Q: The target is the molybdopterin synthase sulfur carrier subunit from Bacillales: MIKVLFFAHLKDAVGNEKVSVEETGWTVAELKNKMATDYGLEELNTVMTAVNEEFADDETVLSDGDTVAFIPPVSGG

The starting binder is a nanobody, numbered sequentially along its chain: QVQLVESGGGLVQAGGSLRLSCAASGYTESIKFMGWFRQAPGKEREGVAAMSWTKPSILYADSVKGRFTISRDKGKNTVYLQMDSLKPEDTATYYCAAVSYSEDEPPSQQWGQGTQVTVSS

Folding the sequences together gives this model.
Amino acid sequence: MIKVLFFAHLKDAVGNEKVSVEETGWTVAELKNKMATDYGLEELNTVMTAVNEEFADDETVLSDGDTVAFIPPVSGG
Amino acid sequence: QVQLVESGGGLVQAGGSLRLSCAASGYTESIKFMGWFRQAPGKEREGVAAMSWTKPSILYADSVKGRFTISRDKGKNTVYLQMDSLKPEDTATYYCAAVSYSEDEPPSQQWGQGTQVTVSS
């Protein structure tokens, strides 16, 4: 299971600051696509992505127990 | 809550250097990342440099690689941005940001009020 943390306006769009995803072995890009589809998000291409407190790119492969943070470049609120 | 105070901005000629500082205070125990963003008039805010507070991980925007260096003094909860070989295109308001989260605390971003950097040709 992967934990996904949403910051700033992404929390409002999702309706939660955290979600859990059961699928593993996906890339960050694939996770972004699932979140975009599930919650109608369009701005995930511009976010800073972290996996387990390290910066990650779209090709990073996710494992069970990973924490992913999507951090947009705007003022939080 | 975390409070961020930036300093070090100013006016400089192209080719010059500036060093920005950002001190974090308040509840800093959940900080995971600190970094710098910038926004020029009429443009979207963009990431410049950021570093993990807990891991050896640093990220630079391509436009600043080799010219800017992010560093920290963890004992002072302070992040620095050394900006060398400045270009007029670097003119912007520079914002310090901190990203905090933990098992017991919801994710949050805090931003400073910004410091102006103006590079003249």

A: All structures and binding effects here are computed, not measured.

Q: Consider the binder swaps L59->R/S108->V. L59 in CDR2 rests on target M48 and F55, while S108 in CDR3 grazes target F7. Is the pair predicted to raise, lower or preserve binding?

A: It roughly preserves it, so the starting design remains the parent. R59 keeps target F55 and trades M48 for a salt bridge to target D57. V108 still only grazes, and binder Q109 loses its packing on target F7 and I71. Gains and losses may cancel.

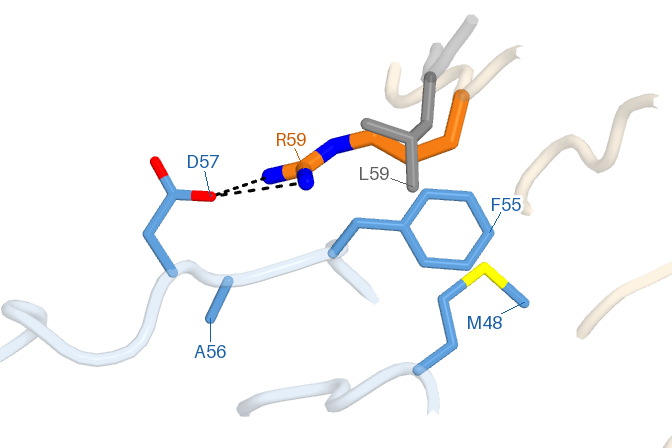
L59->R near target M48, F55 and D57, with the old side chain gray, the new one orange and target residues blue. These views use one predicted model apiece and draw its polar contacts as dashes; the text counts only contacts that most of the models share.

Q: How does P106->S/Q109->I affect the predicted favourability of binding? In CDR3, P106 brushes target E17, while Q109 lies against target F7 and I71 and hydrogen-bonds to the backbone of P72.

A: It goes up, and this variant becomes the parent. S106 hydrogen-bonds to target E17. I109 gives up the backbone bond but keeps F7 and I71, nonpolar partners that plausibly suit isoleucine. Either swap could be responsible.

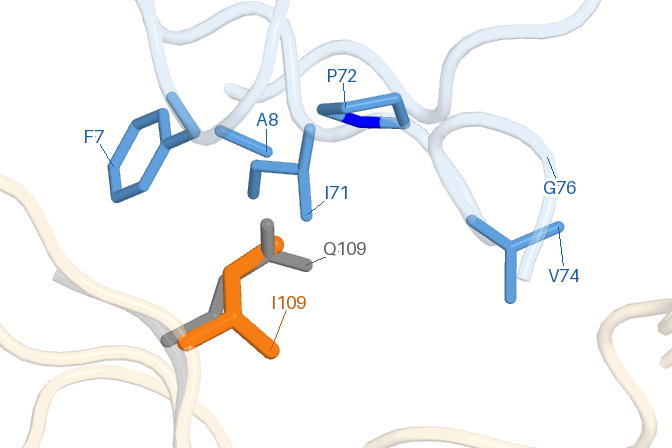
Q109->I beside target F7, I71 and P72.

Q: V99 in CDR3 also contacts target F7 and I71. How does V99->I alter the modelled interaction?

A: It leaves it essentially unaltered, and the parent stays. I99 meets the same partners, so its extra carbon apparently fits without adding much.

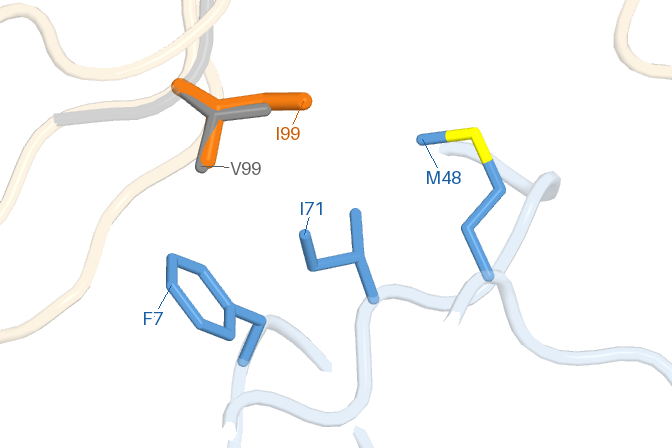
V99->I beside target F7 and I71.

Q: K55 in CDR2 lies along target E53 and E54, forming a salt bridge with E53. In which direction does K55->F push predicted binding?

A: Downward. The ring still touches both glutamates, but the salt bridge is gone, as is binder T54's hydrogen bond to target E53. This acidic patch seems to favor a positive charge.

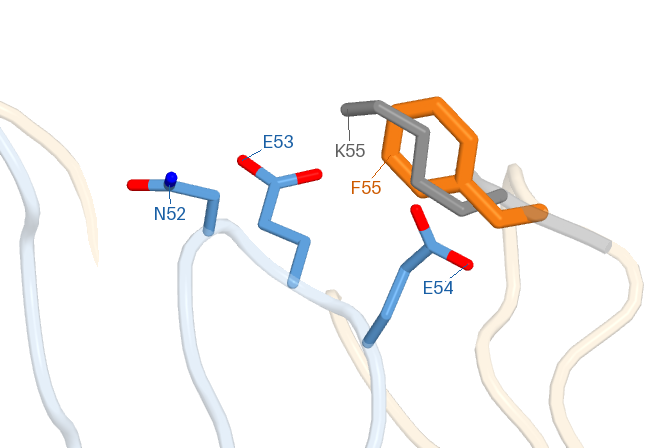
K55->F beside target E53 and E54.

Q: Consider K55->R, replacing that same salt-bridging lysine. Does predicted binding rise, fall or hold?

A: It holds, and the parent keeps lysine. R55 lies along both target glutamates and bridges to E54 instead, suggesting that the charge matters more than which glutamate it pairs with.

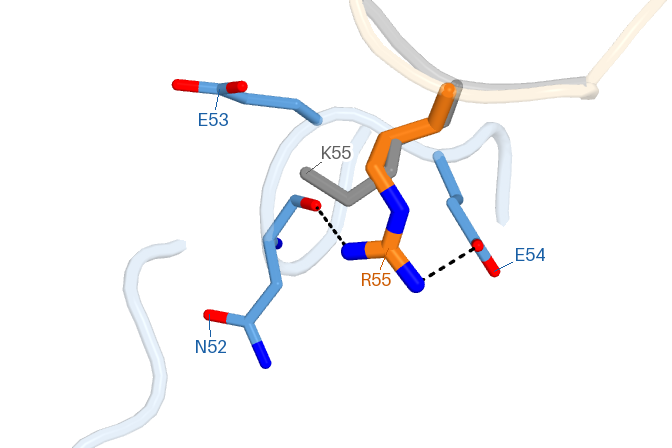
K55->R beside target E53 and E54.

Q: How is the computed favourability of binding affected by L59->K, at the leucine touching target M48 and F55?

A: It is about unchanged, so leucine stays. K59 loses target M48 but keeps F55, probably through the hydrocarbon stretch it shares with arginine.

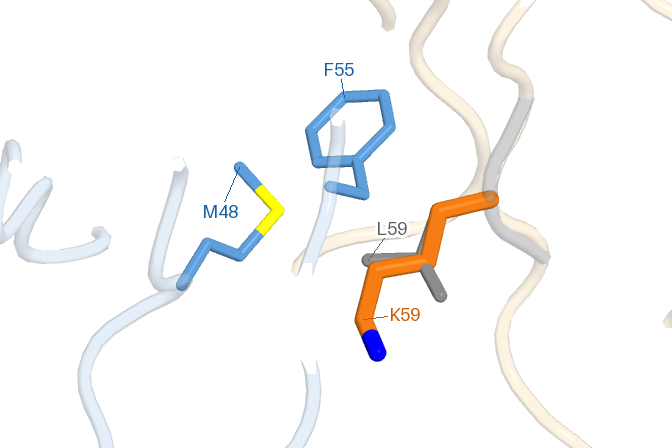
L59->K beside target M48 and F55.

Q: Y101 in CDR3 covers target L5, F7 and A69. How does Y101->P alter the predicted interaction?

A: It is greatly diminished. P101 retains only target F7, and binder K32 in CDR1 loses its salt bridge to target E53, although binder A50 now reaches target M48. Proline probably cannot span this nonpolar patch and may also distort the loop.

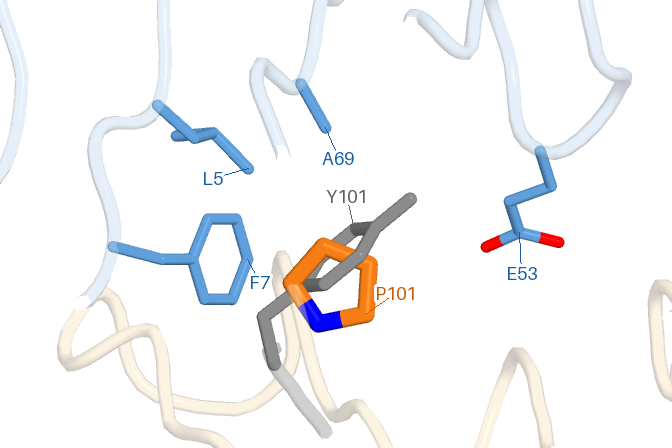
Y101->P near target L5, F7 and A69.

Q: In CDR2, S52 hydrogen-bonds to the backbone of target E53, and T54 also bonds to that glutamate. Which way does S52->D/T54->M push predicted binding?

A: Sharply downward. D52 only skims target E53, E54 and F55, while M54 finds no lasting partner. Binder K55 loses its hold on E53, and new contacts from binder A50 and Y101 do not compensate. Losing hydroxyls and placing an acid beside glutamates could both hurt.

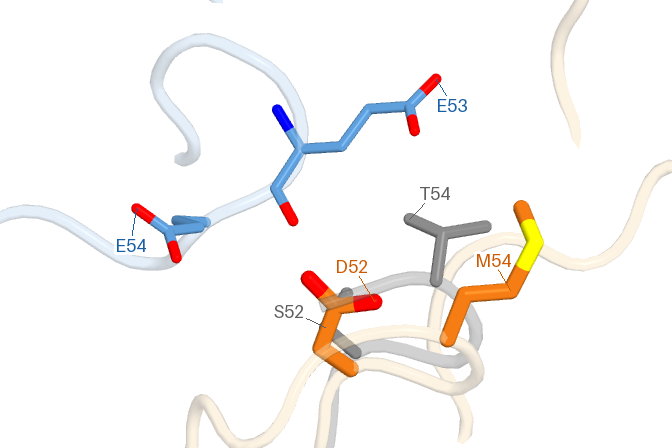
S52->D/T54->M near target E53 and E54.

Q: Consider S52->L alone, replacing the serine bonded to target E53's backbone. Does it raise, lower or preserve predicted binding?

A: It lowers it greatly. L52 presses against target E53, E54 and F55 but cannot make the hydrogen bond. Binder K55 loses its packing and salt bridge with E53, and binder S57 its packing on E54. A small hydroxyl side chain seems to let this whole loop settle.

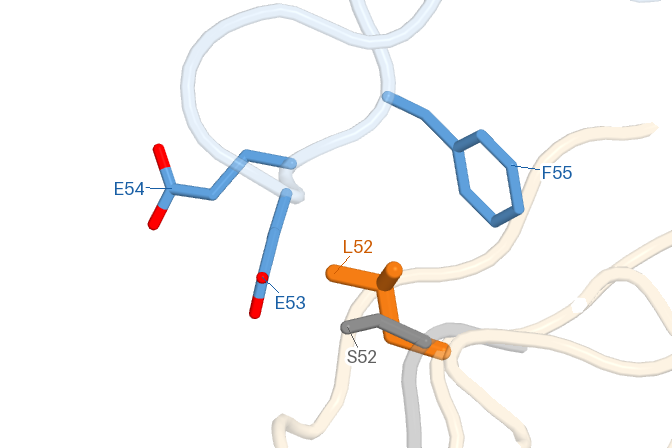
S52->L against target E53, E54 and F55.

Q: How does I58->N/Y101->L affect the modelled favourability of binding? I58 in CDR2 brushes target F55, and Y101 spans target L5, F7 and A69.

A: It goes down. N58 remains peripheral, while L101 reaches only target L5. Reduced coverage of the patch is a likely cause, though the swaps are not separated.

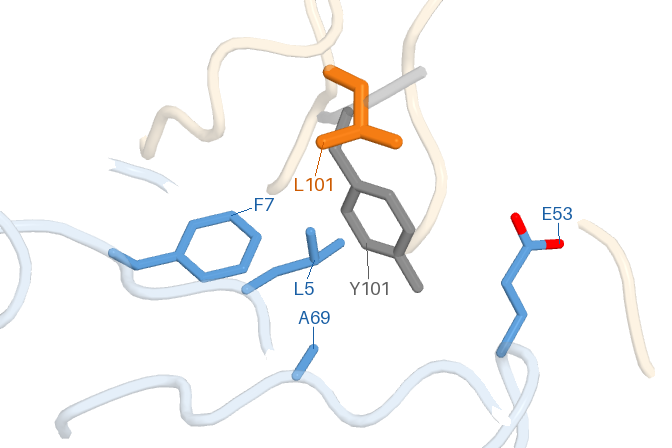
Y101->L near target L5, F7 and A69.

Q: K55 pairs with target E53. P107 in CDR3 touches target F7 and E17, and its backbone hydrogen-bonds to target K11. How does K55->R/P107->L alter the predicted interaction?

A: It is diminished. R55 bridges to target E54 and bonds to N52's backbone. L107 reaches target L5, F6, F7, A69 and I71, with a backbone bond to F6, but the pose shifts. Despite some new contacts elsewhere, binder V99 and Y101 lose target F7, and binder F37 loses target P73. Since K55->R alone is neutral, leucine probably does the damage by displacing its neighbours.

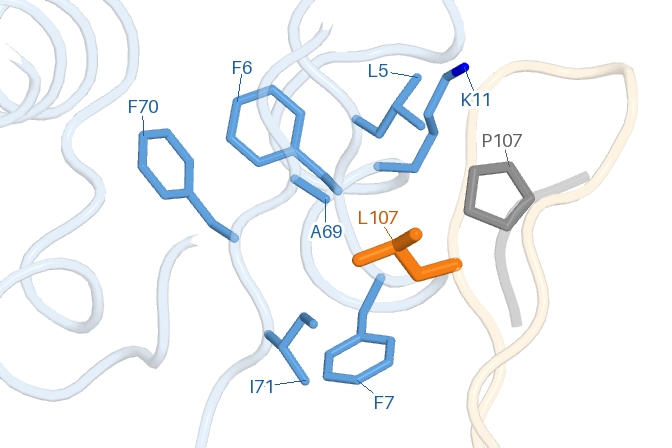
P107->L among target L5, F6, F7, A69 and I71.

Q: S57 in CDR2 touches target E54 and hydrogen-bonds to the backbone of target F55, while S100 in CDR3 grazes target F7. Which way does S57->F/S100->I push computed binding?

A: Steeply downward. F57 keeps the E54 contact but loses the hydrogen bond, and binder K55's salt bridge disappears. I100 remains marginal. Bulk at 57 may upset the polar network, though either swap could contribute.

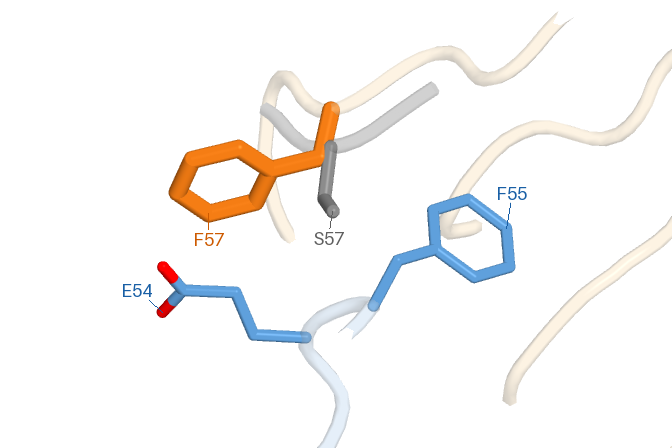
S57->F beside target E54 and F55.

Q: Consider A50->T/S108->E. Binder A50 in CDR2 touches target F55, and S108 skims target F7. Does predicted binding rise, fall or hold?

A: It rises, making this variant the parent. T50 contacts both target M48 and F55, and E108 forms a salt bridge with target K11, although binder I109 loses target I71. Fuller packing, the charge pair or both may explain the gain.

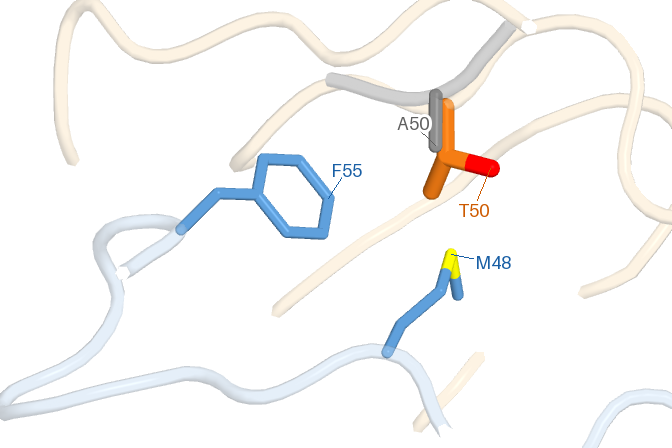
Binder A50->T beside target M48 and F55.

Q: Y101 covers target L5, F7 and A69, and S102's backbone hydrogen-bonds to target K18. How does Y101->N/S102->Y affect the predicted favourability of binding?

A: It goes far down. N101 has no stable contact. Y102 takes over the patch and touches target E53, but the K18 bond is lost, and binder W111 loses its packing on target V74. Moving the ring along by one position apparently does not substitute for Y101.

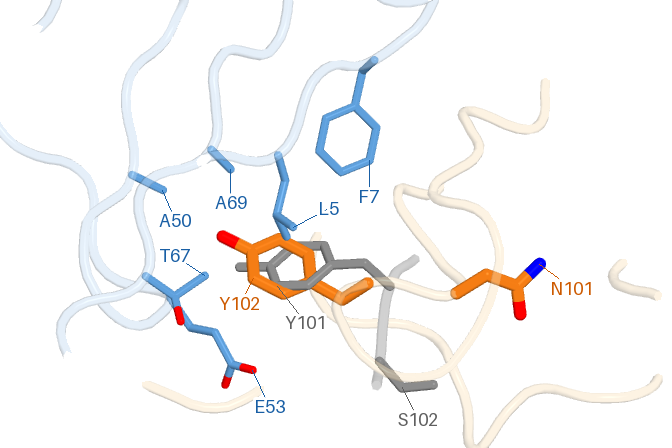
Y101->N/S102->Y near target L5, F7, E53 and A69.

Q: F33 in CDR1 sits against target A50, E53, F55 and I71, and E108 pairs with target K11. How does F33->G/E108->G alter the modelled interaction?

A: It is greatly diminished. No reliable pose emerges, so new contacts cannot be described. Removing a well-surrounded ring is plausibly costly, but the salt-bridging glutamate goes with it.

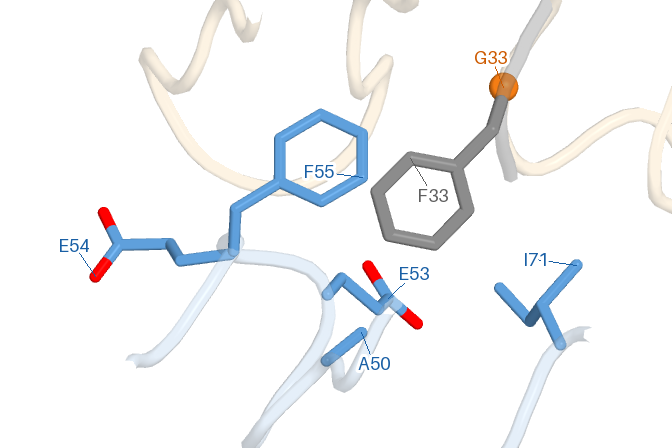
F33->G, laid onto the parent's pose, near target A50, E53, F55 and I71.

Q: P107 now touches target F7, E17 and K18, with its backbone bonded to target K11. In which direction does P107->N push predicted binding?

A: Upward, and this variant becomes the parent. N107 keeps target F7, E17 and the K11 bond. It adds hydrogen bonds to the backbones of target F6 and E17, and another from its own backbone to E17. These apparently outweigh the lost bonds from binder S102 to target K18 and binder S106 to E17. Unlike leucine, asparagine can satisfy backbone groups with its side chain.

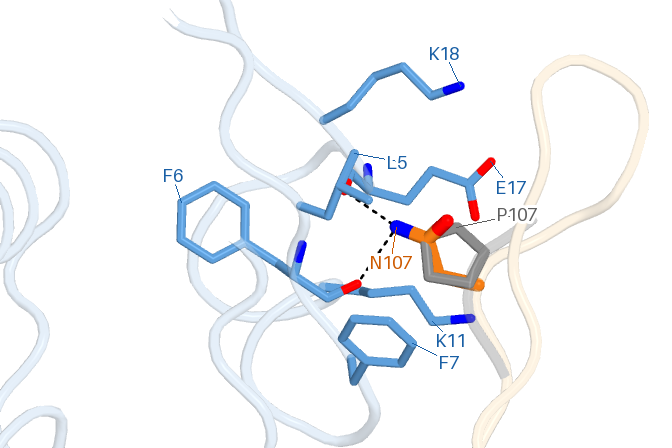
P107->N near target F6, F7, K11 and E17.

Q: Consider P56->G/L59->W in CDR2. P56 brushes target E54, and L59 rests on target M48 and F55. Does it raise, lower or preserve predicted binding?

A: It lowers it. G56 has no steady partner, and W59 keeps only target F55. Binder S57 gains a bond to target E54, but binder F33 trades target I71 for M48 and E54, binder F37 loses M48, and binder K55 loses its salt bridge. Added flexibility or added bulk may be rearranging the interface.

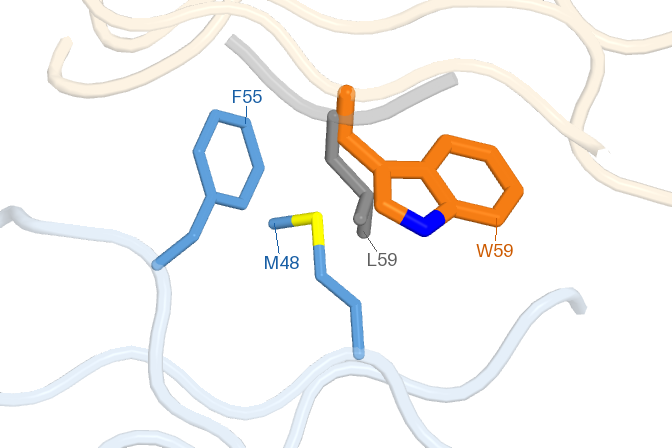
L59->W beside target M48 and F55.

Q: Which design is best overall?

A: The one carrying A50->T/P106->S/P107->N/S108->E/Q109->I, predicted to bind far better than the start, with a confidently modelled interface: QVQLVESGGGLVQAGGSLRLSCAASGYTESIKFMGWFRQAPGKEREGVATMSWTKPSILYADSVKGRFTISRDKGKNTVYLQMDSLKPEDTATYYCAAVSYSEDESNEIQWGQGTQVTVSS

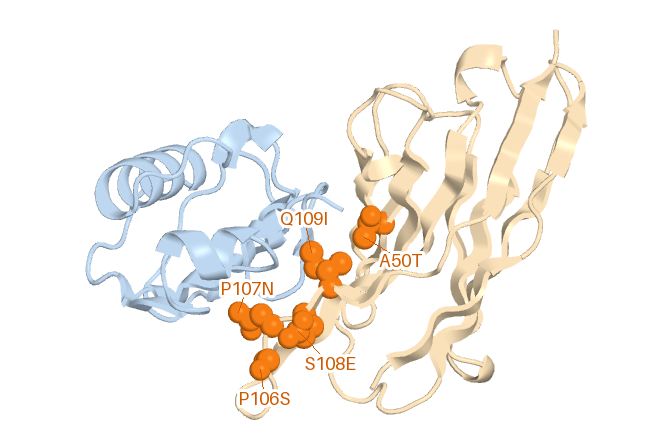
The final complex, with the target pale blue, the binder pale orange and side chains that differ from the start as orange spheres.

Q: What does this target want from a binder?

A: The predictions favor nonpolar cover for target L5, F7, M48, F55, A69 and I71. Binder F33 and Y101 supply aromatic rings, supported by F37, T50, V99 and I109. Position 99 also accepts isoleucine, and 59 accepts leucine, lysine or arginine.

Around target E53 and E54, they favor small hydroxyl side chains at binder 52, 54 and 57, with positive charges at 32 and 55. Near target F6, K11 and E17, they favor asparagine at binder 107 and probably glutamate at 108.

They disfavor bulk at 52, an uncharged ring at 55 and proline at 101. Paired swaps also caution against large hydrophobic residues at 54, 57 or 107, tryptophan at 59, and removing the ring at 33 or 101. Extra packing is not expected to help when it costs the surrounding hydrogen bonds and salt bridges.